Target, ribonuclease P protein component from Bacteroides sp.: MSTKQTLSKDERLKSSLGIEDLLKNGHTESGFPLKIFWSYSGDSRQKSPVRVAVLVPRRKFKRAVDRNLMKRRIREAYRLNKNLIYEPLAERNLNISLIILFLSDEFISFERLESGMQVLLLRLVKKLS

Starting minibinder: NKEEEKKRLRKKYKIHSNFIPDLKIAEPELIALAEKKYGAGSPEAKKEIKKIIKFYGKVIGEEYPRLKRINKKILQ

The predicted pose of the binder on its target:
């Protein structure tokens, strides 16, 4: 079976306070066109190895439709590659919260977005305990 | 103005040129993971490795013309 097509509710980081805390206090990695913020989760009720949120800044993309399009494309790139981090997290019995921030002020091809995602997720794995 | 745009273009050039080494590091790591997943030398691994090589070749190959275009705009 090929890649699973959607992110479930358990894989989404939705808490405003959780997002704000992660932006302030999380570990970071940058690699254009993306930046990640992440931290270990102490929540024993977390059902997925990763809770993820995607942010596209209003300052860089003024139209909501464009921001939503970029969010969908970033989520798809993540979904196709999430096993790069899921397997190491499961092996180590670790859970994380993750924010993926879009750094570009213009549309990026899906191939470039996906390759950037792979670079960052591989780096994140190297930083795990 | 012209000087602010050139400053923006030089920053953009540096970003895209730095991306190429990152891709070249990621590619062999993905190849190694495919071999681990399917078994080195297996038909499944060979198929996945061909996909990775083709994909990264395309992405890296598109970066060099992009850098050329940015540099031309800087020099104008």
């Amino acid at each position: 079976m090929s890649t699973k097509q959607t992110l479930s509710k358990d894989e989404r980081l939705k808490s405003s306070l959780g997002i704000e805390d992660l932006l302030k206090n999380g570990h970071t990695e940058s690699g254009f066109p993306l930046k990640i913020f992440w931290s270990y989760s102490g929540d024993s009720r977390q059902k997925s190895p990763v809770r993820v949120a995607v942010l596209v800044p209003r300052r860089k993309f003024k139209r909501a439709v464009d921001r939503n399009l970029m969010k969908r494309r970033i989520r798809e790139a993540y979904r196709l590659n999430k096993n790069l981090i899921y397997e190491p997290l499961a092996e180590r019995n670790l859970n994380i919260s993750l924010i993926i921030l879009f750094l570009s002020d213009e549309f990026i091809s899906f191939e470039r977005l996906e390759s950037g995602m792979q670079v960052l997720l591989l780096r994140l794995v190297k930083k795990l305990s | 103005n012209k000087e602010e745009e050139k400053k923006r273009l030089r920053k953009k050039y540096k970003i895209h040129s730095n991306f190429i080494p990152d891709l070249k590091i990621a590619e062999p790591e993905l190849i190694a993971l495919a071999e681990k997943k399917y078994g080195a030398g297996s038909p499944e691994a060979k198929k996945e490795i061909k996909k990775i090589i083709k994909f990264y070749g395309k992405v890296i190959g598109e970066e060099y013309p992009r850098l050329k275009r940015i540099n031309k705009k800087i020099l104008q």

All structures were computed, so every effect on binding is a prediction and not a measurement.

## Candidate 1

Incorporating Phe55 to Leu and Glu62 to Asp into the binder was predicted to reduce affinity sharply. Phe55 had rested against target Glu111 and Ser115, while Glu62 had no steady contact. The candidate could not be placed reliably on the target, leaving the loss unexplained, and the starting sequence remained the working design.

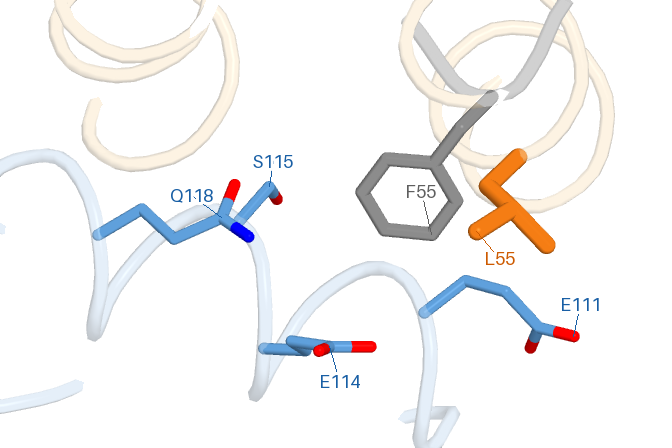
Phe55 to Leu overlaid on the earlier pose, with the old side chain gray, the new one orange, and target Glu111, Glu114, Ser115 and Gln118 blue. Throughout, dashed lines are the polar contacts of just the one model drawn; the text follows the consensus of the predictions, so the two can differ.

## Candidate 2

Our model estimated that Glu35 to Lys, Glu62 to Asp and Pro65 to Asp boosted binding. None of these positions had a steady contact before or after, so the benefit was probably indirect. Target Ser115 traded its contact with binder Leu23 for Phe19 and Val59. All three substitutions entered the working design.

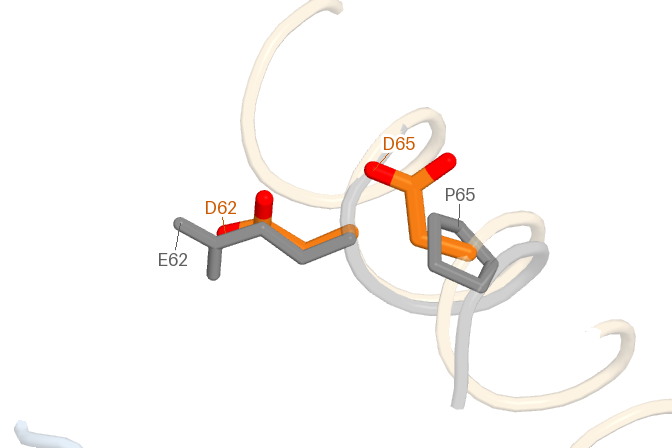
Glu62 to Asp and Pro65 to Asp, with no target residue close enough to draw.

## Candidate 3

In the presence of Pro21 to Lys and Phe55 to Leu, predicted binding appeared enhanced. Position 21 made no steady contact, though removing proline may have steadied the first helix. The smaller Leu55 kept target Glu111 but gave up Glu114 and Ser115, and binder Leu23 and Tyr56 settled against that serine. Both substitutions were carried forward. Leu55 and Asp62 had fared badly together in candidate 1, so their effect apparently depended on the surrounding sequence.

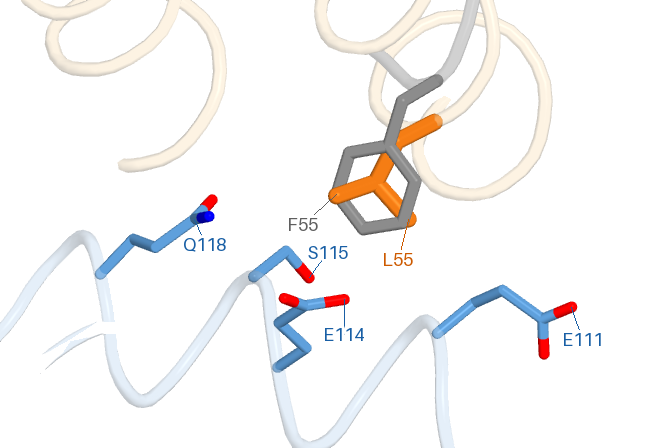
Phe55 to Leu, with target Glu111, Glu114, Ser115 and Gln118.

## Candidate 4

Once the binder acquired Phe19 to Met, Ala26 to Val and Lys37 to Arg, the complex was expected to be less stable. Phe19 had packed against target Phe32 and Gly116, whereas methionine only grazed Phe32 and Arg112. Val26 added target Leu122, and position 37 stayed marginal, making the lost aromatic ring the likeliest cause.

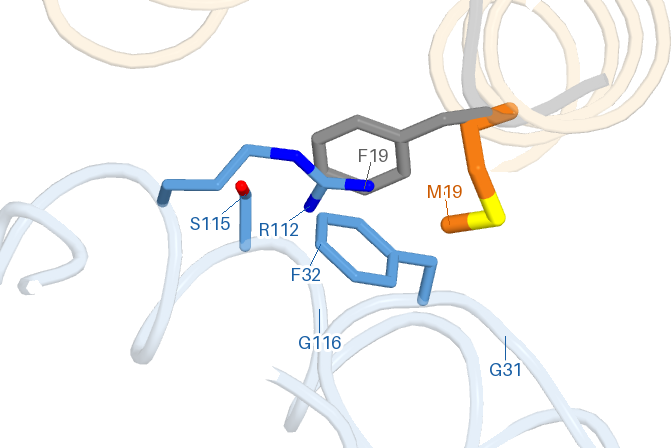
Phe19 to Met, with target Phe32, Arg112 and Gly116.

## Candidate 5

With Glu29 to Ser and Tyr56 to Glu, the binder's modelled hold loosened greatly. Ser29 touched target Leu122 in place of a salt bridge to Lys126. Tyr56 had lain against target Ser115 and hydrogen-bonded to Gln118, and the shorter, charged glutamate did neither.

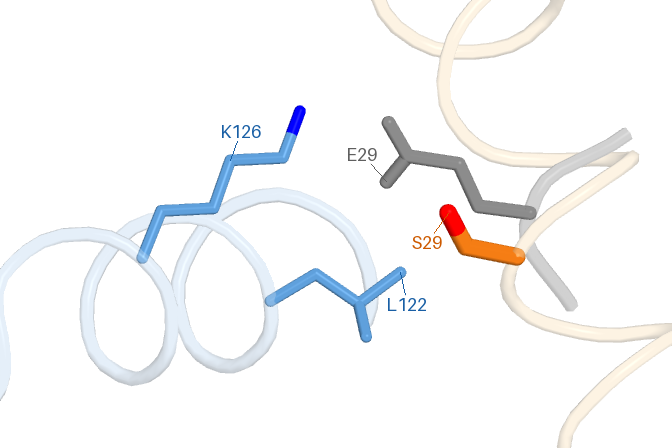
Glu29 to Ser, with target Leu122 and Lys126.

## Candidate 6

Incorporating Leu23 to Trp and Leu33 to Ile was predicted to reduce affinity. Trp23 kept target Ser115, added a hydrogen bond to it and reached Arg112, while Ile33 leaned on target Leu84. However, binder Ile15 and His16 lost target Phe32, and Phe19 lost Gly116, suggesting that the bulky indole displaced the first helix.

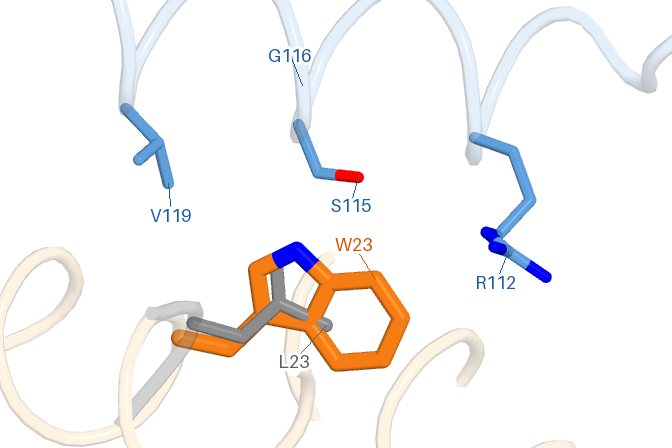
Leu23 to Trp, with target Arg112, Ser115, Gly116 and Val119.

## Candidate 7

Our model estimated that Glu29 to Ile and Leu55 to Lys left binding about the same. Ile29 exchanged the salt bridge to target Lys126 for nonpolar contact with Leu122. Lys55 paired with target Glu114 and hydrogen-bonded to Gln118. The new polar contacts brought no net gain, and neither substitution was kept.

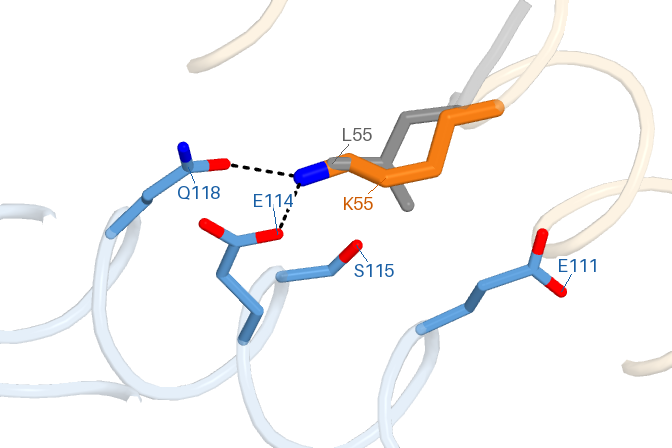
Leu55 to Lys, with target Glu111, Glu114, Ser115 and Gln118.

## Candidate 8

In the presence of Ser17 to Ala, Ile49 to Val and Ile53 to Thr, computed binding appeared essentially unaffected. None of these side chains, old or new, engaged the target consistently. The working design stayed as it was.

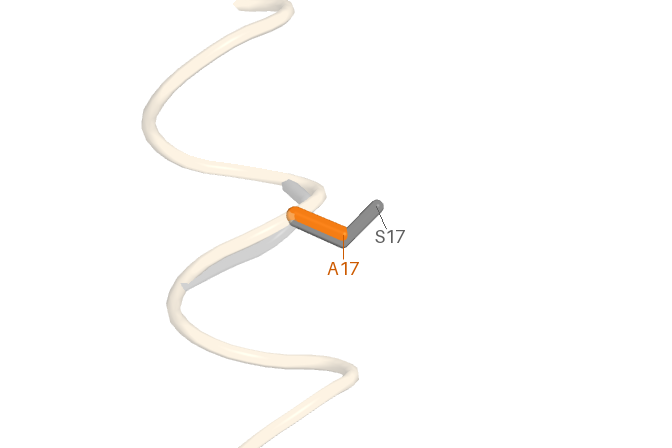
Ser17 to Ala, with no target residue near enough to show.

## Candidate 9

Once the binder acquired Leu30 to Ala, Tyr56 to Lys and Glu63 to Arg, the complex was expected to be far less stable. No reliable bound arrangement emerged. Alanine was probably too small to replace Leu30 against target Leu84, Gln118 and Leu122. The Tyr56 ring was also gone, and Arg63 put a positive charge where glutamate had paired with target Arg112.

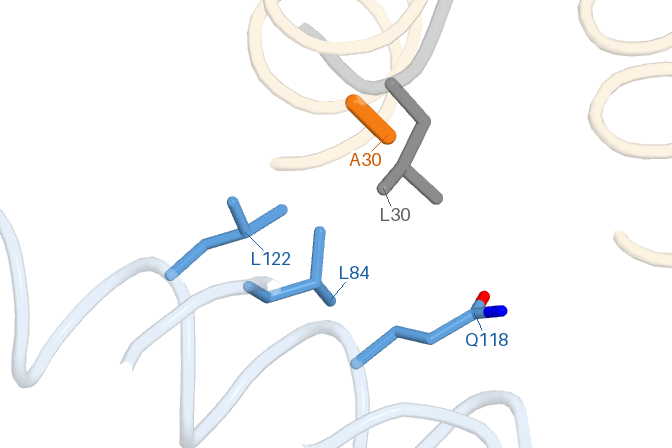
Leu30 to Ala, with target Leu84, Gln118 and Leu122.

## Candidate 10

With Glu29 to Ile, Gly61 to Ser and Asp62 to Glu, the predicted hold was about unchanged. Ile29 again swapped target Lys126 for Leu122, suggesting that this salt bridge was replaceable. Ser61 found no steady partner, and Glu62 only brushed target Ser109 and Arg112. Nothing was carried forward.

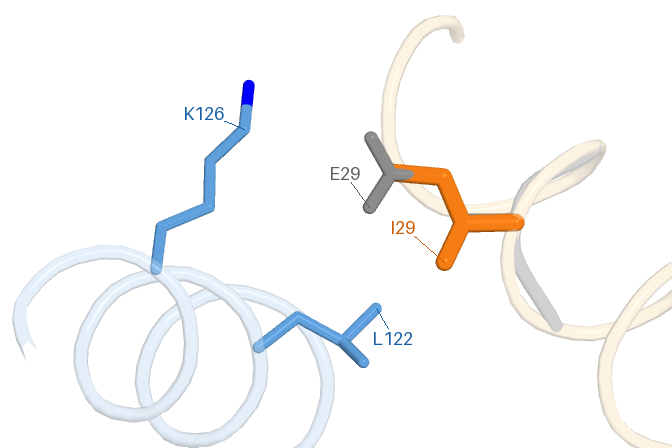
Glu29 to Ile, with target Leu122 and Lys126.

## Candidate 11

Incorporating Leu23 to Ala, Tyr56 to Glu and Val59 to Ser was predicted to reduce affinity severely. The old side chains had together covered target Glu111, Arg112 and Ser115. Ala23 scarcely reached the surface, while Glu56 and Ser59 each hydrogen-bonded to target Ser115. Those bonds apparently could not replace the lost packing and the bond to target Gln118.

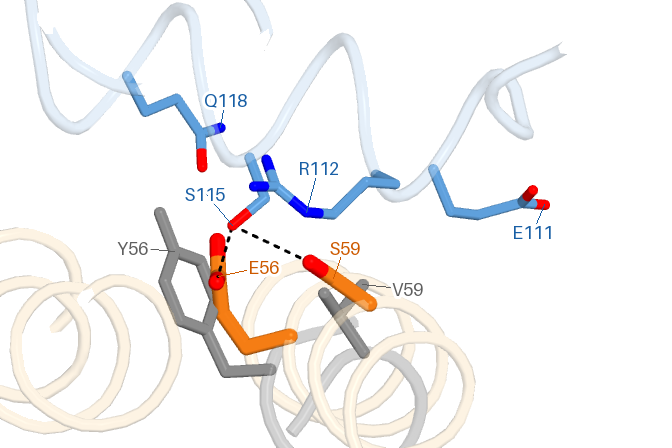
Val59 to Ser and Tyr56 to Glu, with target Glu111, Arg112, Ser115 and Gln118.

## Candidate 12

Our model estimated that Glu29 to Asp, Tyr56 to Arg and Glu63 to Gln greatly diminished binding. Asp29 preserved the salt bridge to target Lys126. Arg56 still bonded to target Gln118 but no longer covered Ser115, and neutral Gln63 reduced the salt bridge with target Arg112 to a hydrogen bond. Either loss could have mattered.

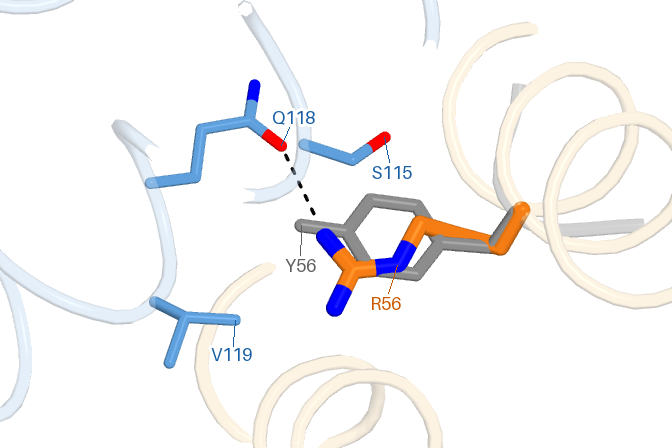
Tyr56 to Arg, with target Ser115, Gln118 and Val119.

## Candidate 13

In the presence of Val59 to Met and Glu63 to His, modelled binding appeared much diminished. Met59 kept valine's contacts with target Glu111 and Arg112, but His63 met that arginine without a salt bridge. Binder His16 and Phe19 also came away from target Phe32. The missing charge and crowding by the longer methionine were both plausible causes.

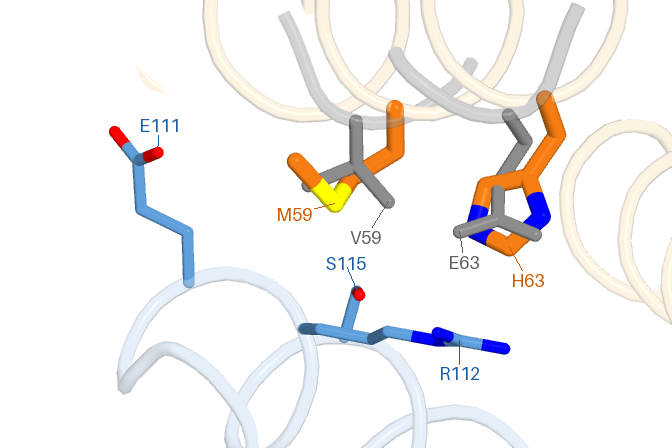
Val59 to Met and Glu63 to His, with target Glu111, Arg112 and Ser115.

## Candidate 14

Once the binder acquired Lys12 to Gln and Tyr13 to Phe, the complex was expected to be about as stable as before. Neither position had a lasting target contact in the working design or gained one here. The substitutions were not kept.

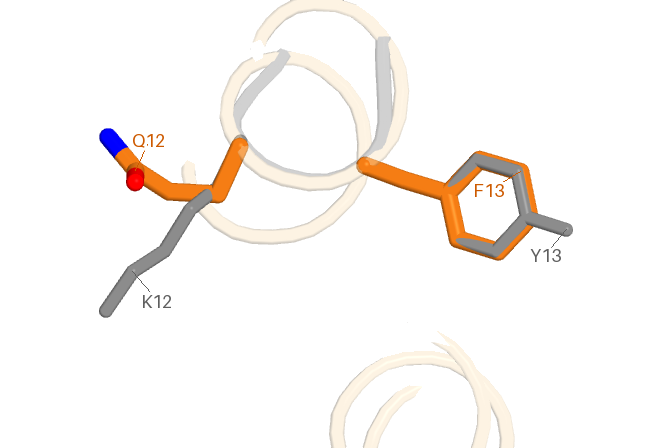
Lys12 to Gln and Tyr13 to Phe, with no target residue within drawing range.

## Candidate 15

With Tyr56 to Lys and Glu63 to Gln, the binder's computed hold loosened. Lys56 lay along target Ser115 and hydrogen-bonded to it and Gln118, partly imitating tyrosine. Gln63 again offered target Arg112 only a hydrogen bond, and binder Ala26 lost target Val119. Hydrogen bonds seemed an incomplete substitute for the ring and the acidic charge.

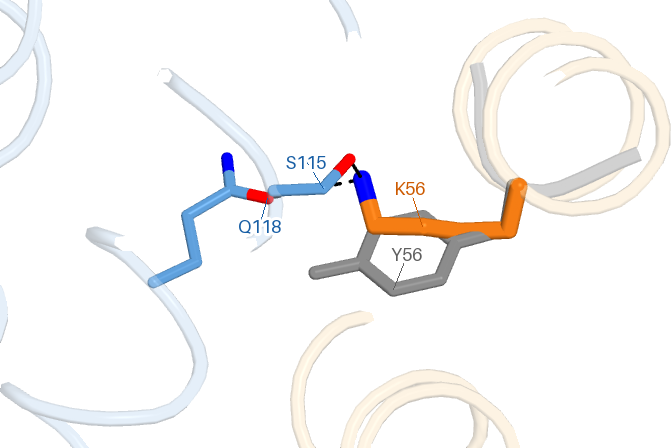
Tyr56 to Lys, with target Ser115 and Gln118.

## Candidate 16

Incorporating Phe19 to Glu, Glu29 to Met and Leu55 to Ile was predicted to reduce affinity steeply. Glu19 bonded to the backbone of target Phe32 and paired with Arg112, but burying a charge in place of an aromatic ring may have cost more than those bonds returned. Met29 left target Lys126 for Leu122, and Ile55 nearly lost target Glu111.

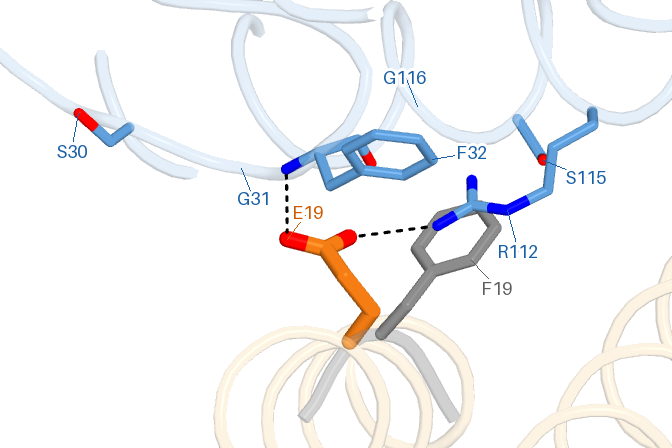
Phe19 to Glu, with target Gly31, Phe32, Arg112 and Gly116.

## Candidate 17

Our model estimated that Ala26 to Ser, Leu55 to Lys and Tyr56 to Ala greatly diminished binding. Polar Ser26 only skimmed target Val119, where alanine had packed, and Ala56 lost both target Ser115 and Gln118. Lys55 paired with target Glu114, as it had in the neutral candidate 7, so the other two substitutions were the likelier culprits.

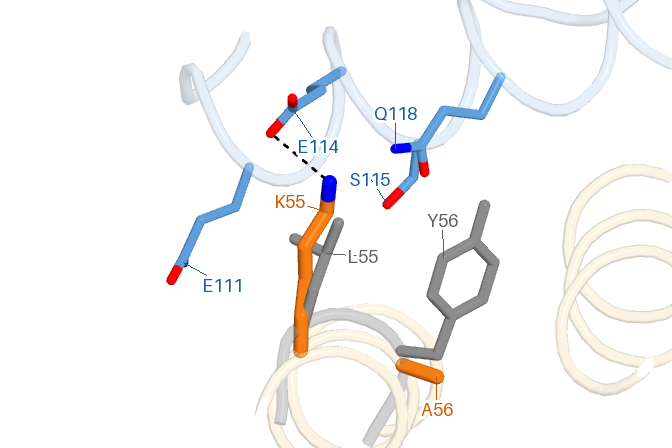
Leu55 to Lys and Tyr56 to Ala, with target Glu111, Glu114, Ser115 and Gln118.

## Candidate 18

In the presence of Ile15 to Leu and Glu63 to Asp, predicted binding appeared largely unaffected. Leu15 maintained the nonpolar contact with target Phe32. Asp63 retained the salt bridge to target Arg112, suggesting that charge mattered more than length there. Neither substitution was adopted.

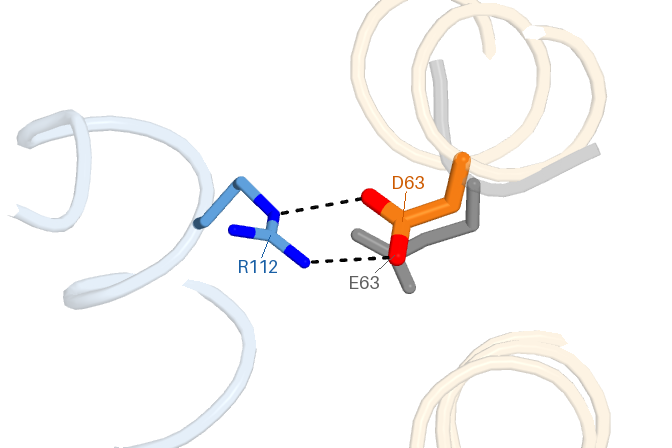
Glu63 to Asp, with target Arg112.

## Candidate 19

Once the binder acquired Ile15 to Leu, Leu30 to His and Tyr56 to Phe, the complex was expected to be less stable. Leu15 now hardly met target Phe32. His30 kept leucine's neighbours and bonded to the backbone of target Gln118, but set a polar ring beside Leu84 and Leu122. Phe56 left target Ser115 and, lacking a hydroxyl, touched Gln118 without a hydrogen bond. Any of the three could have contributed.

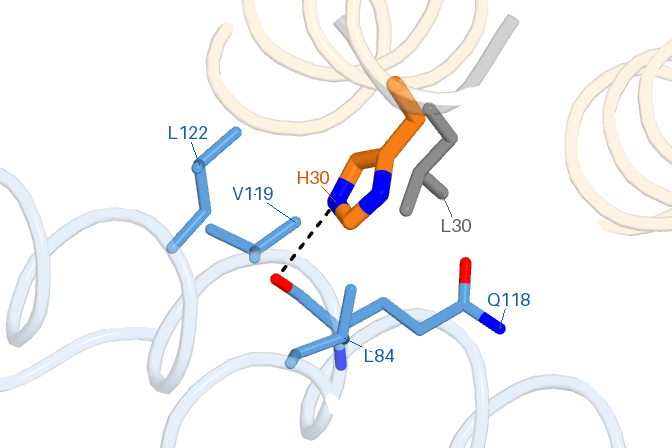
Leu30 to His, with target Leu84, Gln118, Val119 and Leu122.

## The resulting design

The best design was candidate 3, predicted to bind far better than the start and with a confidently modelled interface. It carried Pro21 to Lys, Glu35 to Lys, Phe55 to Leu, Glu62 to Asp and Pro65 to Asp.

Final sequence: NKEEEKKRLRKKYKIHSNFIKDLKIAEPELIALAKKKYGAGSPEAKKEIKKIIKLYGKVIGDEYDRLKRINKKILQ

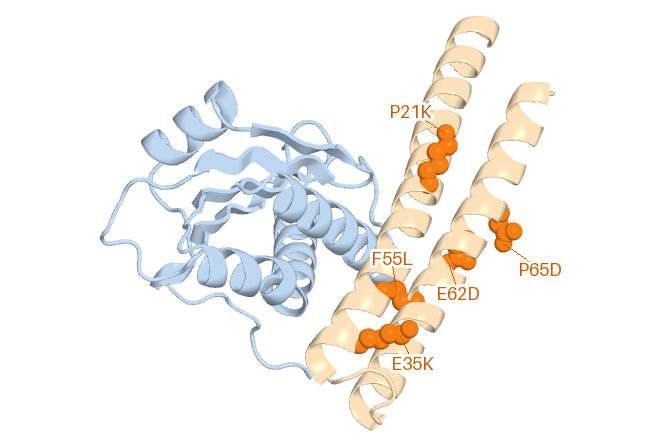
The final complex, with the target pale blue, the binder pale orange and the side chains that differ from the start as orange spheres.

Because substitutions always came in groups, the preferences at single positions were inferred. The predictions favored an aromatic ring at binder position 19, against target Phe32 and Gly116, and leucine at 30, against target Leu84, Gln118 and Leu122. They also favored tyrosine at 56, covering target Ser115 while bonding to Gln118, and either acidic residue at 63, opposite target Arg112. Modest nonpolar side chains suited binder positions 15, 23, 26 and 59. Binder Asp22 paired with target Arg123 but was never varied.

Binder positions 29 and 55 allowed some variety, and both improvements included removing a helical proline that had no steady target contact. The predictions argued against polar replacements at 19 or 30, added bulk at 23 or 59, replacing Tyr56 and removing the negative charge at 63, even where new hydrogen bonds formed.